Designing a minibinder against NusB

The target is the N utilization substance protein B homolog (NusB) from Mycoplasmatota, a member of a family involved in transcription antitermination. Its site is a largely helical surface with adjoining loops, mixing aromatic, aliphatic and polar side chains.

Target sequence: MNNDSSSKISEKDKRILFLLNKYKARMHIINCIYQSELFNKNLSIQEILENCGENQLNANEIESLKIIEAKYDVFTRIAKKFISEDWEWNRILPLSRAIIIYGEYELLFNDPRVVINEMVNISKIYSPNNDYKFINKVLDLVSKNVIKKNTKDEKEN

Starting binder, 88 residues: MSKREKKRAKLEAEGFKAQVKIAFRVVKRYLRESGGSDSSEIRERAREEVSYLREFLEEIKDAVPEEFDDLKNLIDEFEEEIDRRVRQ

Folding the sequences together gives this model.
Amino acid sequence: MNNDSSSKISEKDKRILFLLNKYKARMHIINCIYQSELFNKNLSIQEILENCGENQLNANEIESLKIIEAKYDVFTRIAKKFISEDWEWNRILPLSRAIIIYGEYELLFNDPRVVINEMVNISKIYSPNNDYKFINKVLDLVSKNVIKKNTKDEKEN
Amino acid sequence: MSKREKKRAKLEAEGFKAQVKIAFRVVKRYLRESGGSDSSEIRERAREEVSYLREFLEEIKDAVPEEFDDLKNLIDEFEEEIDRRVRQ
Repeated sequence: MNNDSSSKISEKDKRILFLLNKYKARMHIINCIYQSELFNKNLSIQEILENCGENQLNANEIESLKIIEAKYDVFTRIAKKFISEDWEWNRILPLSRAIIIYGEYELLFNDPRVVINEMVNISKIYSPNNDYKFINKVLDLVSKNVIKKNTKDEKEN
Repeated sequence: MSKREKKRAKLEAEGFKAQVKIAFRVVKRYLRESGGSDSSEIRERAREEVSYLREFLEEIKDAVPEEFDDLKNLIDEFEEEIDRRVRQ
């Protein structure tokens, strides 16, 4: 016997709480990248752990950061390739750069449409201005040009 | 505000607070360790970030009404530390 009104409210509540918790976990990782971007430093897990203090990371977050650290130079080089000539990477807000780098990490494993939508939503929630449009453009170009280039990488000399 | 809006506000404020605390802690450490030649660049960069954090707080103030004063005070403390003369 379904209580339709009670069931609908409960499912909406669960979904909203799930999304907020999902963004919270992503923001832990993004904020770690952000601290490196603040001062134009390469991502270093050692420095992150020294600087975080009360911002404790779980094992999954640390593992994600290890992968991002290992690919940091590649991610930034790719992002720089797809910003317009009128922009310099270091003039982009540090948080927006962190969202782009994290988005590139997620594009390795997840559906580009989902990843881009989530990074845009995170940008709207946590970043001022209209940077979400810029983030959308960059990640869309990355997804279309870099993910498909996996087959070209097999031929690289 | 509804219970949903309060829960979203708390999570947004928590994320923003973590961002501010990270920036503040990093700046304090770099200022303490720089001892000289890097200090002006660190302060200039930190002031740019404070400016963006203040703009963002104003954008979201209606979404985080219960947390606004605490967040503003944290940014004020950050800015005061940036402006403080530090002898190394």

All structures and binding outcomes here are computed, not measured. Each candidate is compared with the template, the best design so far, which stays in place unless a replacement is stated. Substitutions are always in the binder, whose first two helices face the target.

1. Binder Arg8 rests against target Ile125, and Ala18 grazes target Asn31. True or false: proline in place of Arg8, with phenylalanine in place of Ala18, changes binding very little. Prediction: false; binding deteriorates. No reliable bound arrangement emerges. Proline may disrupt the first helix, or phenylalanine may crowd the interface; the pair cannot be separated.

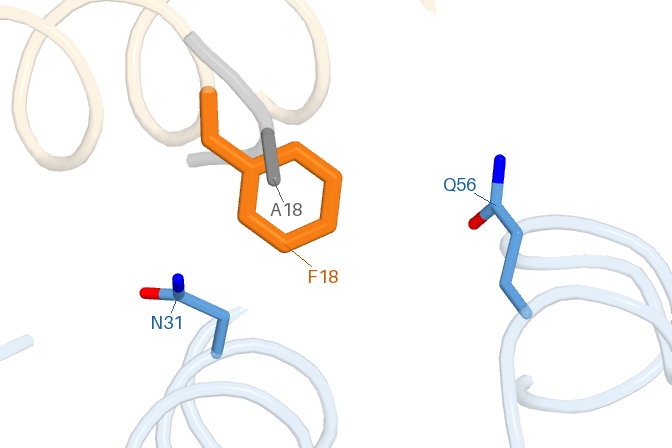
Phenylalanine in place of Ala18 near target Asn31 and Gln56, with the old side chain gray, the new one orange and target residues blue. These views use one predicted model apiece and draw its polar contacts as dashes; a bond that most other predictions lack is treated as absent in the text.

2. In the first helix, Val26 contacts target Gln35 and Phe39, and Val27 also meets Phe39. Will histidine in place of Val26 and leucine in place of Val27 let the binder engage more strongly? Prediction: no, far less strongly. The binder cannot be placed with confidence. Both side chains grow, perhaps beyond the room available around Phe39.

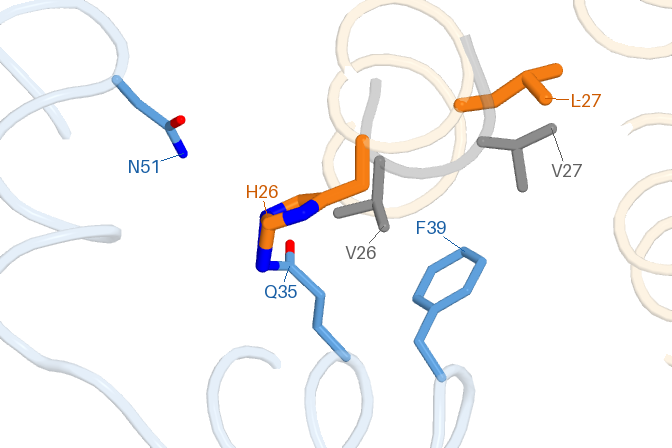
Histidine and leucine in place of Val26 and Val27, with target Gln35, Phe39 and Asn51.

3. Val26 lies against target Gln35 and Phe39, while second-helix Phe56 covers target Tyr126, Ser127 and Pro128. Does binding get worse or better with asparagine in place of Val26 and tryptophan in place of Phe56? Prediction: much worse, most likely. The complex is again uncertain. Both replacements for Val26 are polar, suggesting a need for nonpolar packing there, though tryptophan's bulk could also be responsible.

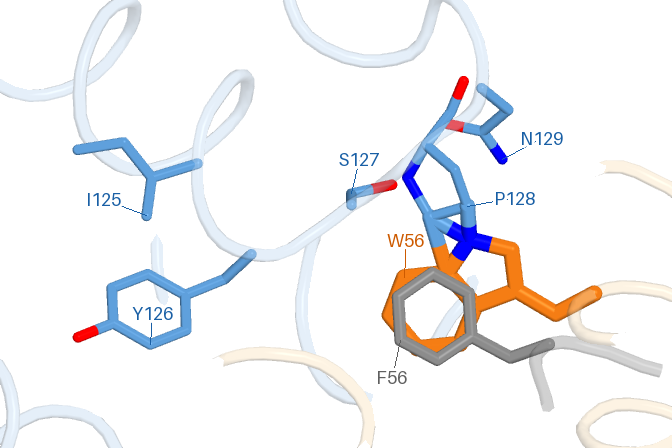
Tryptophan in place of Phe56, beside target Ile125 through Asn129.

4. Phe56 sits on the target stretch from Tyr126 to Pro128. Does glutamine in place of Phe56 weaken binding? Prediction: no, it strengthens it. Gln56 still touches Tyr126 and Pro128 and adds a hydrogen bond to the Tyr126 backbone. Binder Glu12 and Phe16 also gain contacts with Tyr126. Exposed backbone probably suits an amide better than a nonpolar ring. This candidate becomes the template.

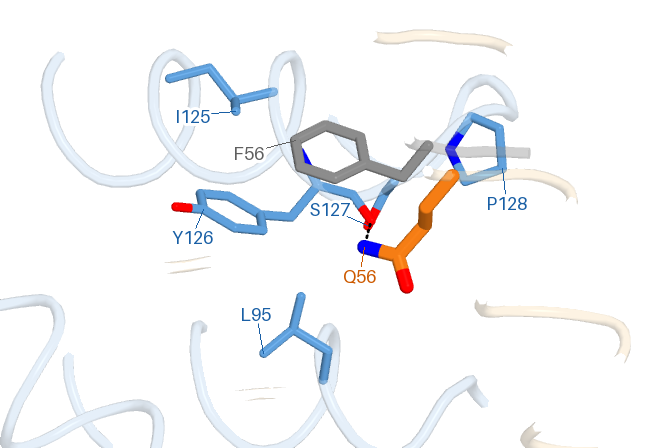
Glutamine in place of Phe56, with target Leu95 and Ile125 through Pro128.

5. Arg8 now only brushes target Leu20. Is the version with isoleucine in place of Arg8 a better binder than the template? Prediction: no, a poorer one. Ile8 packs against target Ile16 and Leu20, but binder Glu12 and Phe16 lose Tyr126, and Arg45 loses its hydrogen bond to the target Leu38 backbone. The new packing may shift the binder away from more useful contacts.

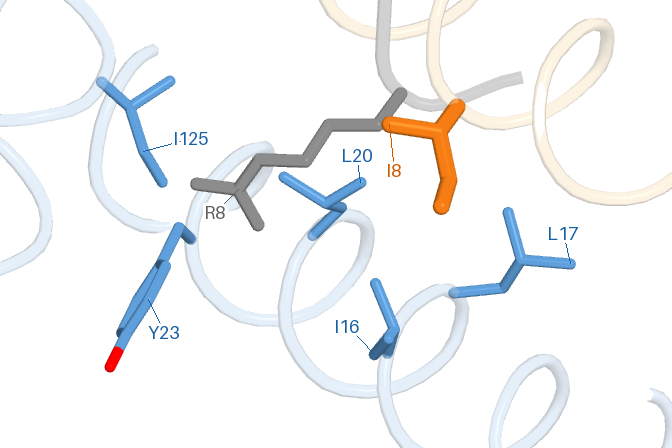
Isoleucine in place of Arg8, with target Ile16, Leu17, Leu20, Tyr23 and Ile125.

6. Ile42, in the second helix, leans on target Phe39. True or false: leucine in place of Ile42 changes binding very little. Prediction: false; binding deteriorates sharply. No dependable complex is found. These side chains are equal in size and both hydrophobic, so branching probably matters, either against Phe39 or between the binder's own helices.

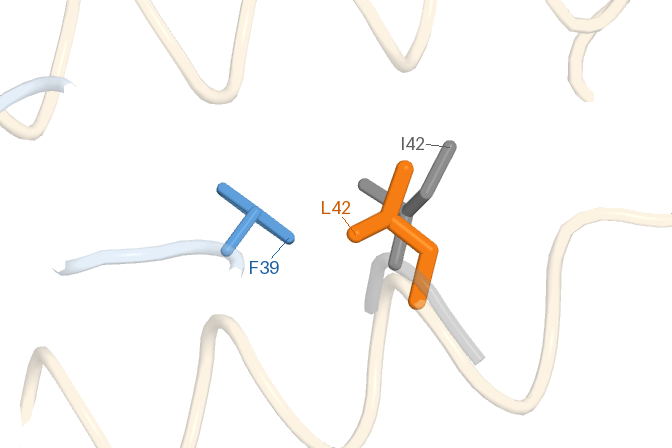
Leucine in place of Ile42, overlaid on the template's pose beside target Phe39.

7. In the first helix, Gln19 touches target Tyr34, and Ile22 touches target Asn31, Tyr34 and Gln35. Will leucine in place of Gln19 and threonine in place of Ile22 let the binder engage more strongly? Prediction: yes, far more strongly. Leu19 reaches target Asn31, Tyr34, Leu95 and Tyr126. Thr22 keeps isoleucine's neighbors and hydrogen-bonds to Asn31. Binder Ala23 and Val26 gain target Leu38, and Gln56 moves its hydrogen bond to the target Lys124 backbone. The pair seems to match a hydrophobic hollow and its polar edge, though neither substitution can take sole credit. Both enter the template.

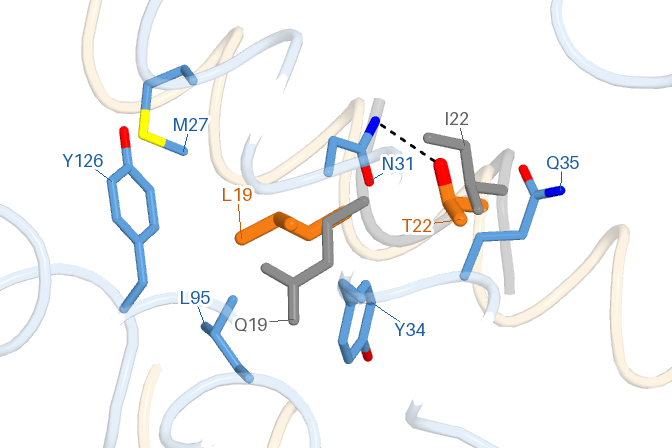
Leucine and threonine in place of Gln19 and Ile22, with target Met27, Asn31, Tyr34, Gln35, Leu95 and Tyr126.

8. Arg25 and Arg29 both hydrogen-bond to target Asn51, the former through its backbone, and Arg29 forms a salt bridge with target Glu47. Does binding get worse or better with glutamine in place of Arg25 and threonine in place of Arg29? Prediction: most likely neither. Both shorter residues merely skim Asn51. The lost bonds may be worth little because water competes for them.

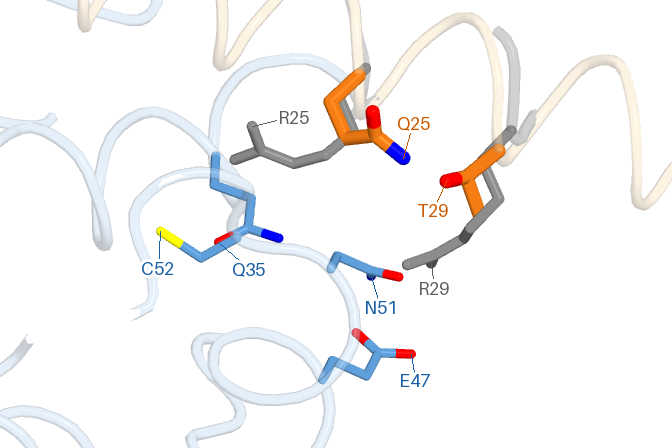
Glutamine and threonine in place of Arg25 and Arg29, with target Gln35, Glu47, Asn51 and Cys52.

9. Glu12 contacts target Ile125 and makes a backbone hydrogen bond with Tyr126. Does aspartate in place of Glu12 weaken binding? Prediction: no, binding looks unaffected. Asp12 preserves both interactions and adds a hydrogen bond to target Tyr23, apparently without net benefit.

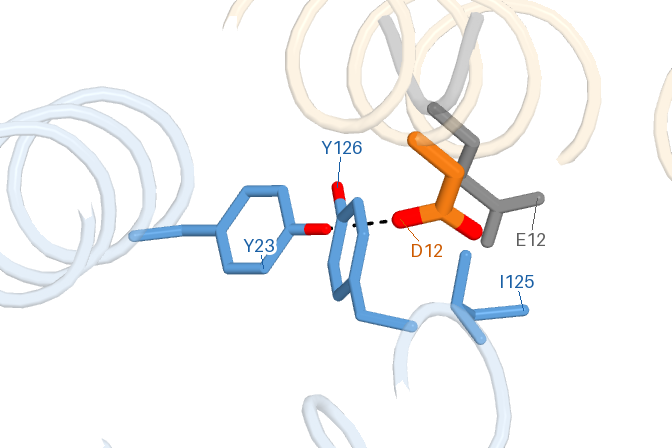
Aspartate in place of Glu12, with target Tyr23, Ile125 and Tyr126.

10. Thr22 hydrogen-bonds to target Asn31 and nestles against Tyr34 and Gln35. Is the version with asparagine in place of Thr22 a better binder? Prediction: no, a poorer one. Asn22 keeps the hydrogen bond but loses Tyr34. Polarity alone seems insufficient; threonine's compact, methyl-bearing branch probably supplies useful packing.

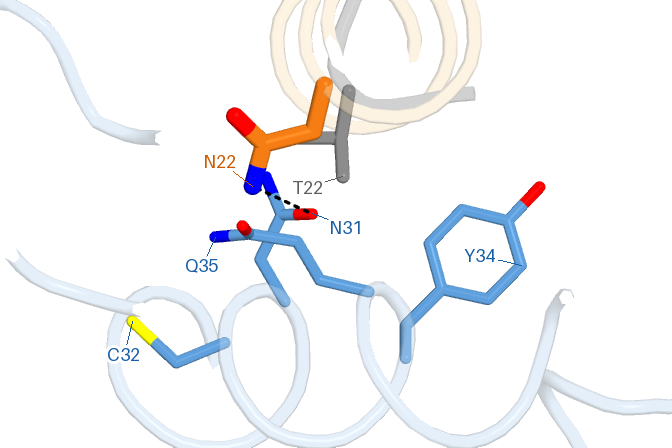
Asparagine in place of Thr22, with target Asn31, Cys32, Tyr34 and Gln35.

11. Phe16 lies against target Tyr126. True or false: leucine in place of Phe16 changes binding very little. Prediction: true. Leu16 scarcely reaches Tyr126, and binder Gln56 loses its hydrogen bonds to the target Lys124 and Ile125 backbone. The contacts do not explain why these losses are tolerated.

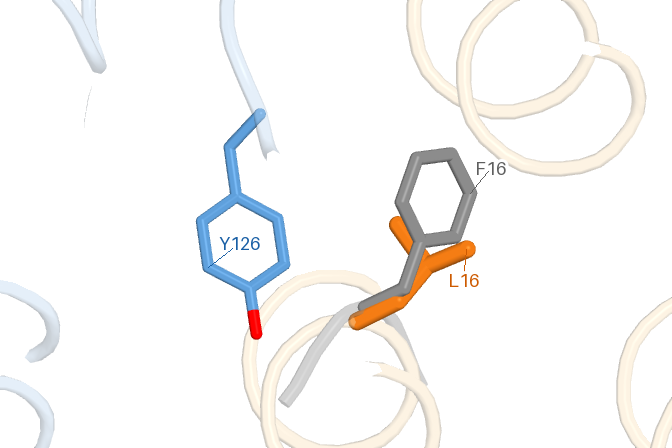
Leucine in place of Phe16, beside target Tyr126.

12. Leu19 sits among target Asn31, Tyr34, Leu95 and Tyr126. Will serine in place of Leu19 let the binder engage more strongly? Prediction: no, less strongly. Ser19 hydrogen-bonds to Asn31 but gives up the packing, and binder Thr22 loses Asn31. This single substitution suggests that the hollow needs hydrophobic bulk.

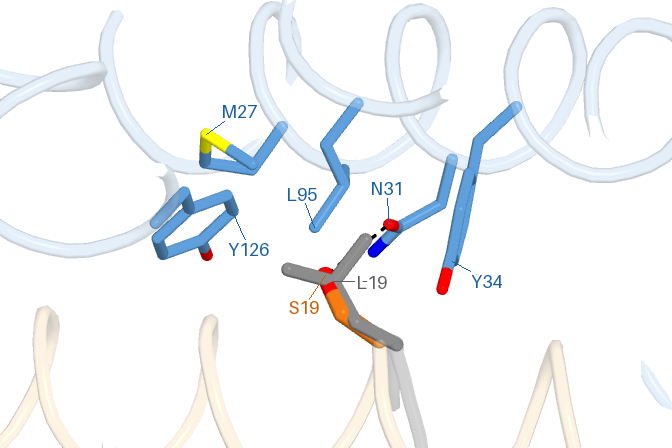
Serine in place of Leu19, with target Met27, Asn31, Tyr34, Leu95 and Tyr126.

13. Leu11 touches target Leu20, Tyr23 and Lys24, while Arg29 bonds to target Glu47 and Asn51. Does binding get worse or better with isoleucine in place of Leu11 and asparagine in place of Arg29? Prediction: most likely neither. Ile11 retains Leu20 and Tyr23, and Asn29 keeps a hydrogen bond to Asn51. The salt bridge again appears dispensable.

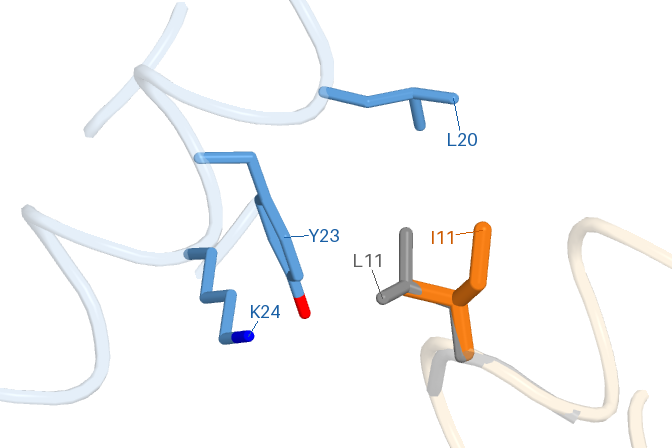
Isoleucine in place of Leu11, with target Leu20, Tyr23 and Lys24.

14. Lys17 has no lasting target contact, and second-helix Leu53 only grazes target Tyr34. Does arginine in place of Lys17, with histidine in place of Leu53, weaken binding? Prediction: no, it strengthens it. His53 hydrogen-bonds to Tyr34, while Arg17 still has no steady partner. Binder Ala18 gains a backbone hydrogen bond with target Asn31, and Arg25 bonds to target Gln35. Histidine's pairing with the tyrosine is a plausible cause, but is not tested alone. Both substitutions join the template.

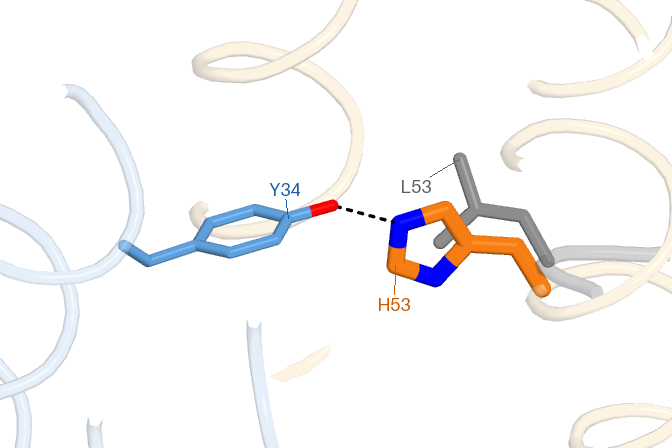
Histidine in place of Leu53, beside target Tyr34.

15. Glu55 rests on target Pro128. Is the version with phenylalanine in place of Glu55 a better binder? Prediction: no, they are on par. Phe55 touches the same proline. Aromatic rings often stack well on proline, but this spot may be too exposed to reward one.

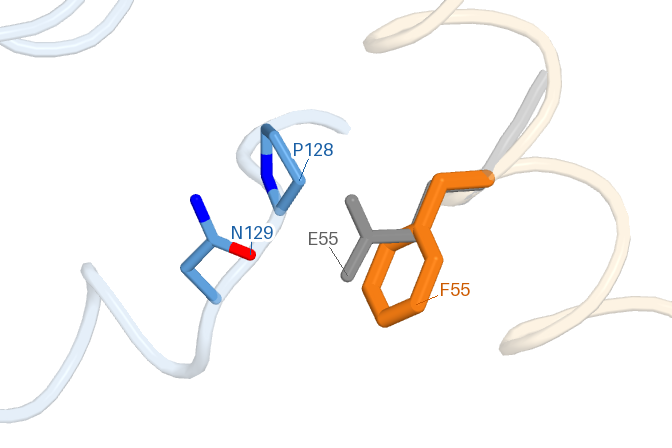
Phenylalanine in place of Glu55, with target Pro128 and Asn129.

16. Glu12 retains its contact with target Ile125 and its backbone hydrogen bond with Tyr126. True or false: lysine in place of Glu12 changes binding very little. Prediction: true. Lys12 keeps both. Together with the aspartate result, this suggests that neither charge nor length matters much here.

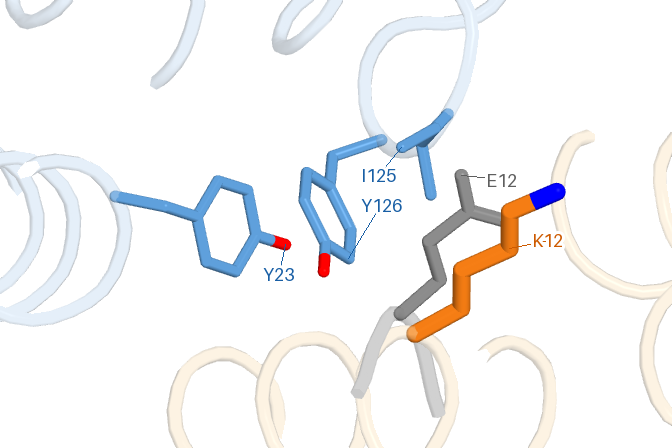
Lysine in place of Glu12, with target Tyr23, Ile125 and Tyr126.

17. Thr22 meets target Asn31, Tyr34 and Gln35, and Arg29 bonds to target Glu47 and Asn51. Will phenylalanine in place of Thr22 and tyrosine in place of Arg29 let the binder engage more strongly? Prediction: no, far less strongly. The binder's placement becomes unreliable. Phenylalanine cannot make threonine's hydrogen bond and may overfill its space, although tyrosine could contribute, since only smaller replacements have been tolerated at position 29.

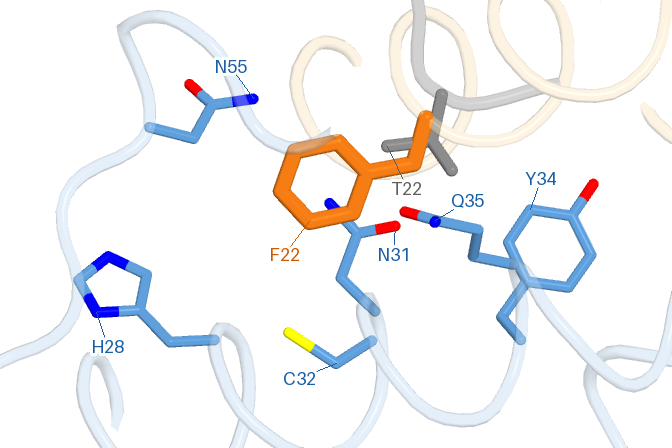
Phenylalanine in place of Thr22, overlaid on the template's pose with target His28, Asn31, Cys32, Tyr34, Gln35 and Asn55.

18. Lys28 makes no persistent target contact, and Tyr30 lies against target Phe39 and Lys41. Does binding get worse or better with leucine in place of Lys28 and histidine in place of Tyr30? Prediction: most likely neither. Leu28 also lacks a steady partner, while His30 keeps Phe39 and loses Lys41. A smaller ring seems adequate here.

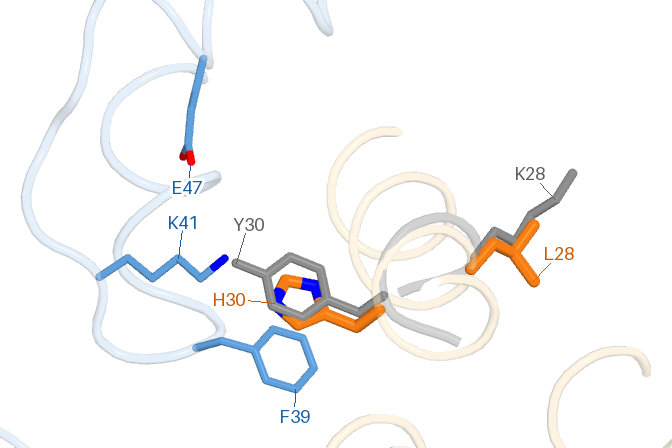
Leucine and histidine in place of Lys28 and Tyr30, with target Phe39, Lys41 and Glu47.

The best design is candidate 14, carrying Arg17, Leu19, Thr22, His53 and Gln56. It is predicted to bind far better than the start, with a confidently modelled interface.

Final sequence: MSKREKKRAKLEAEGFRALVKTAFRVVKRYLRESGGSDSSEIRERAREEVSYHREQLEEIKDAVPEEFDDLKNLIDEFEEEIDRRVRQ

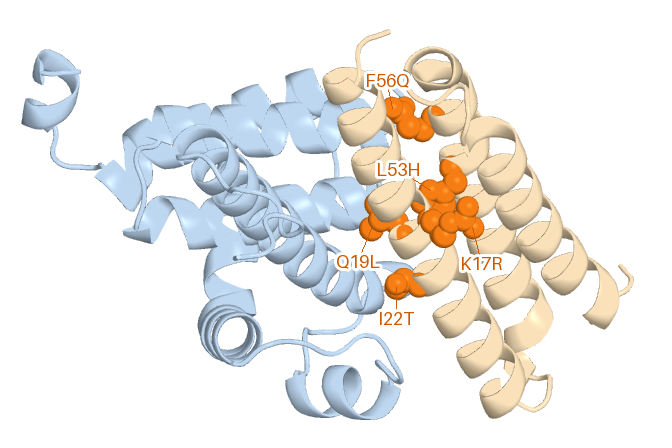
The whole final complex, with the target pale blue, the binder pale orange and side chains that differ from the start as orange spheres.

What does this target want from a binder? The predictions favor a hydrophobic side chain such as leucine at binder position 19, among target Met27, Tyr34, Leu95 and Tyr126, and a small branched hydrogen-bonding residue, threonine, at 22, beside target Asn31. They favor glutamine over phenylalanine at 56, facing the target backbone around Lys124 to Tyr126, and probably a polar partner for target Tyr34 at 53. Around target Phe39, they support keeping the branched, nonpolar Val26, Val27 and especially Ile42.

Binder positions 11, 12, 16, 25, 28, 29, 30 and 55 accept some variation with little predicted effect. The predictions argue against isoleucine at 8, serine at 19, asparagine at 22 and leucine at 42. On the weaker evidence of paired substitutions, they also discourage proline in the first helix, polar residues at 26 and bulky rings at 18 or 22.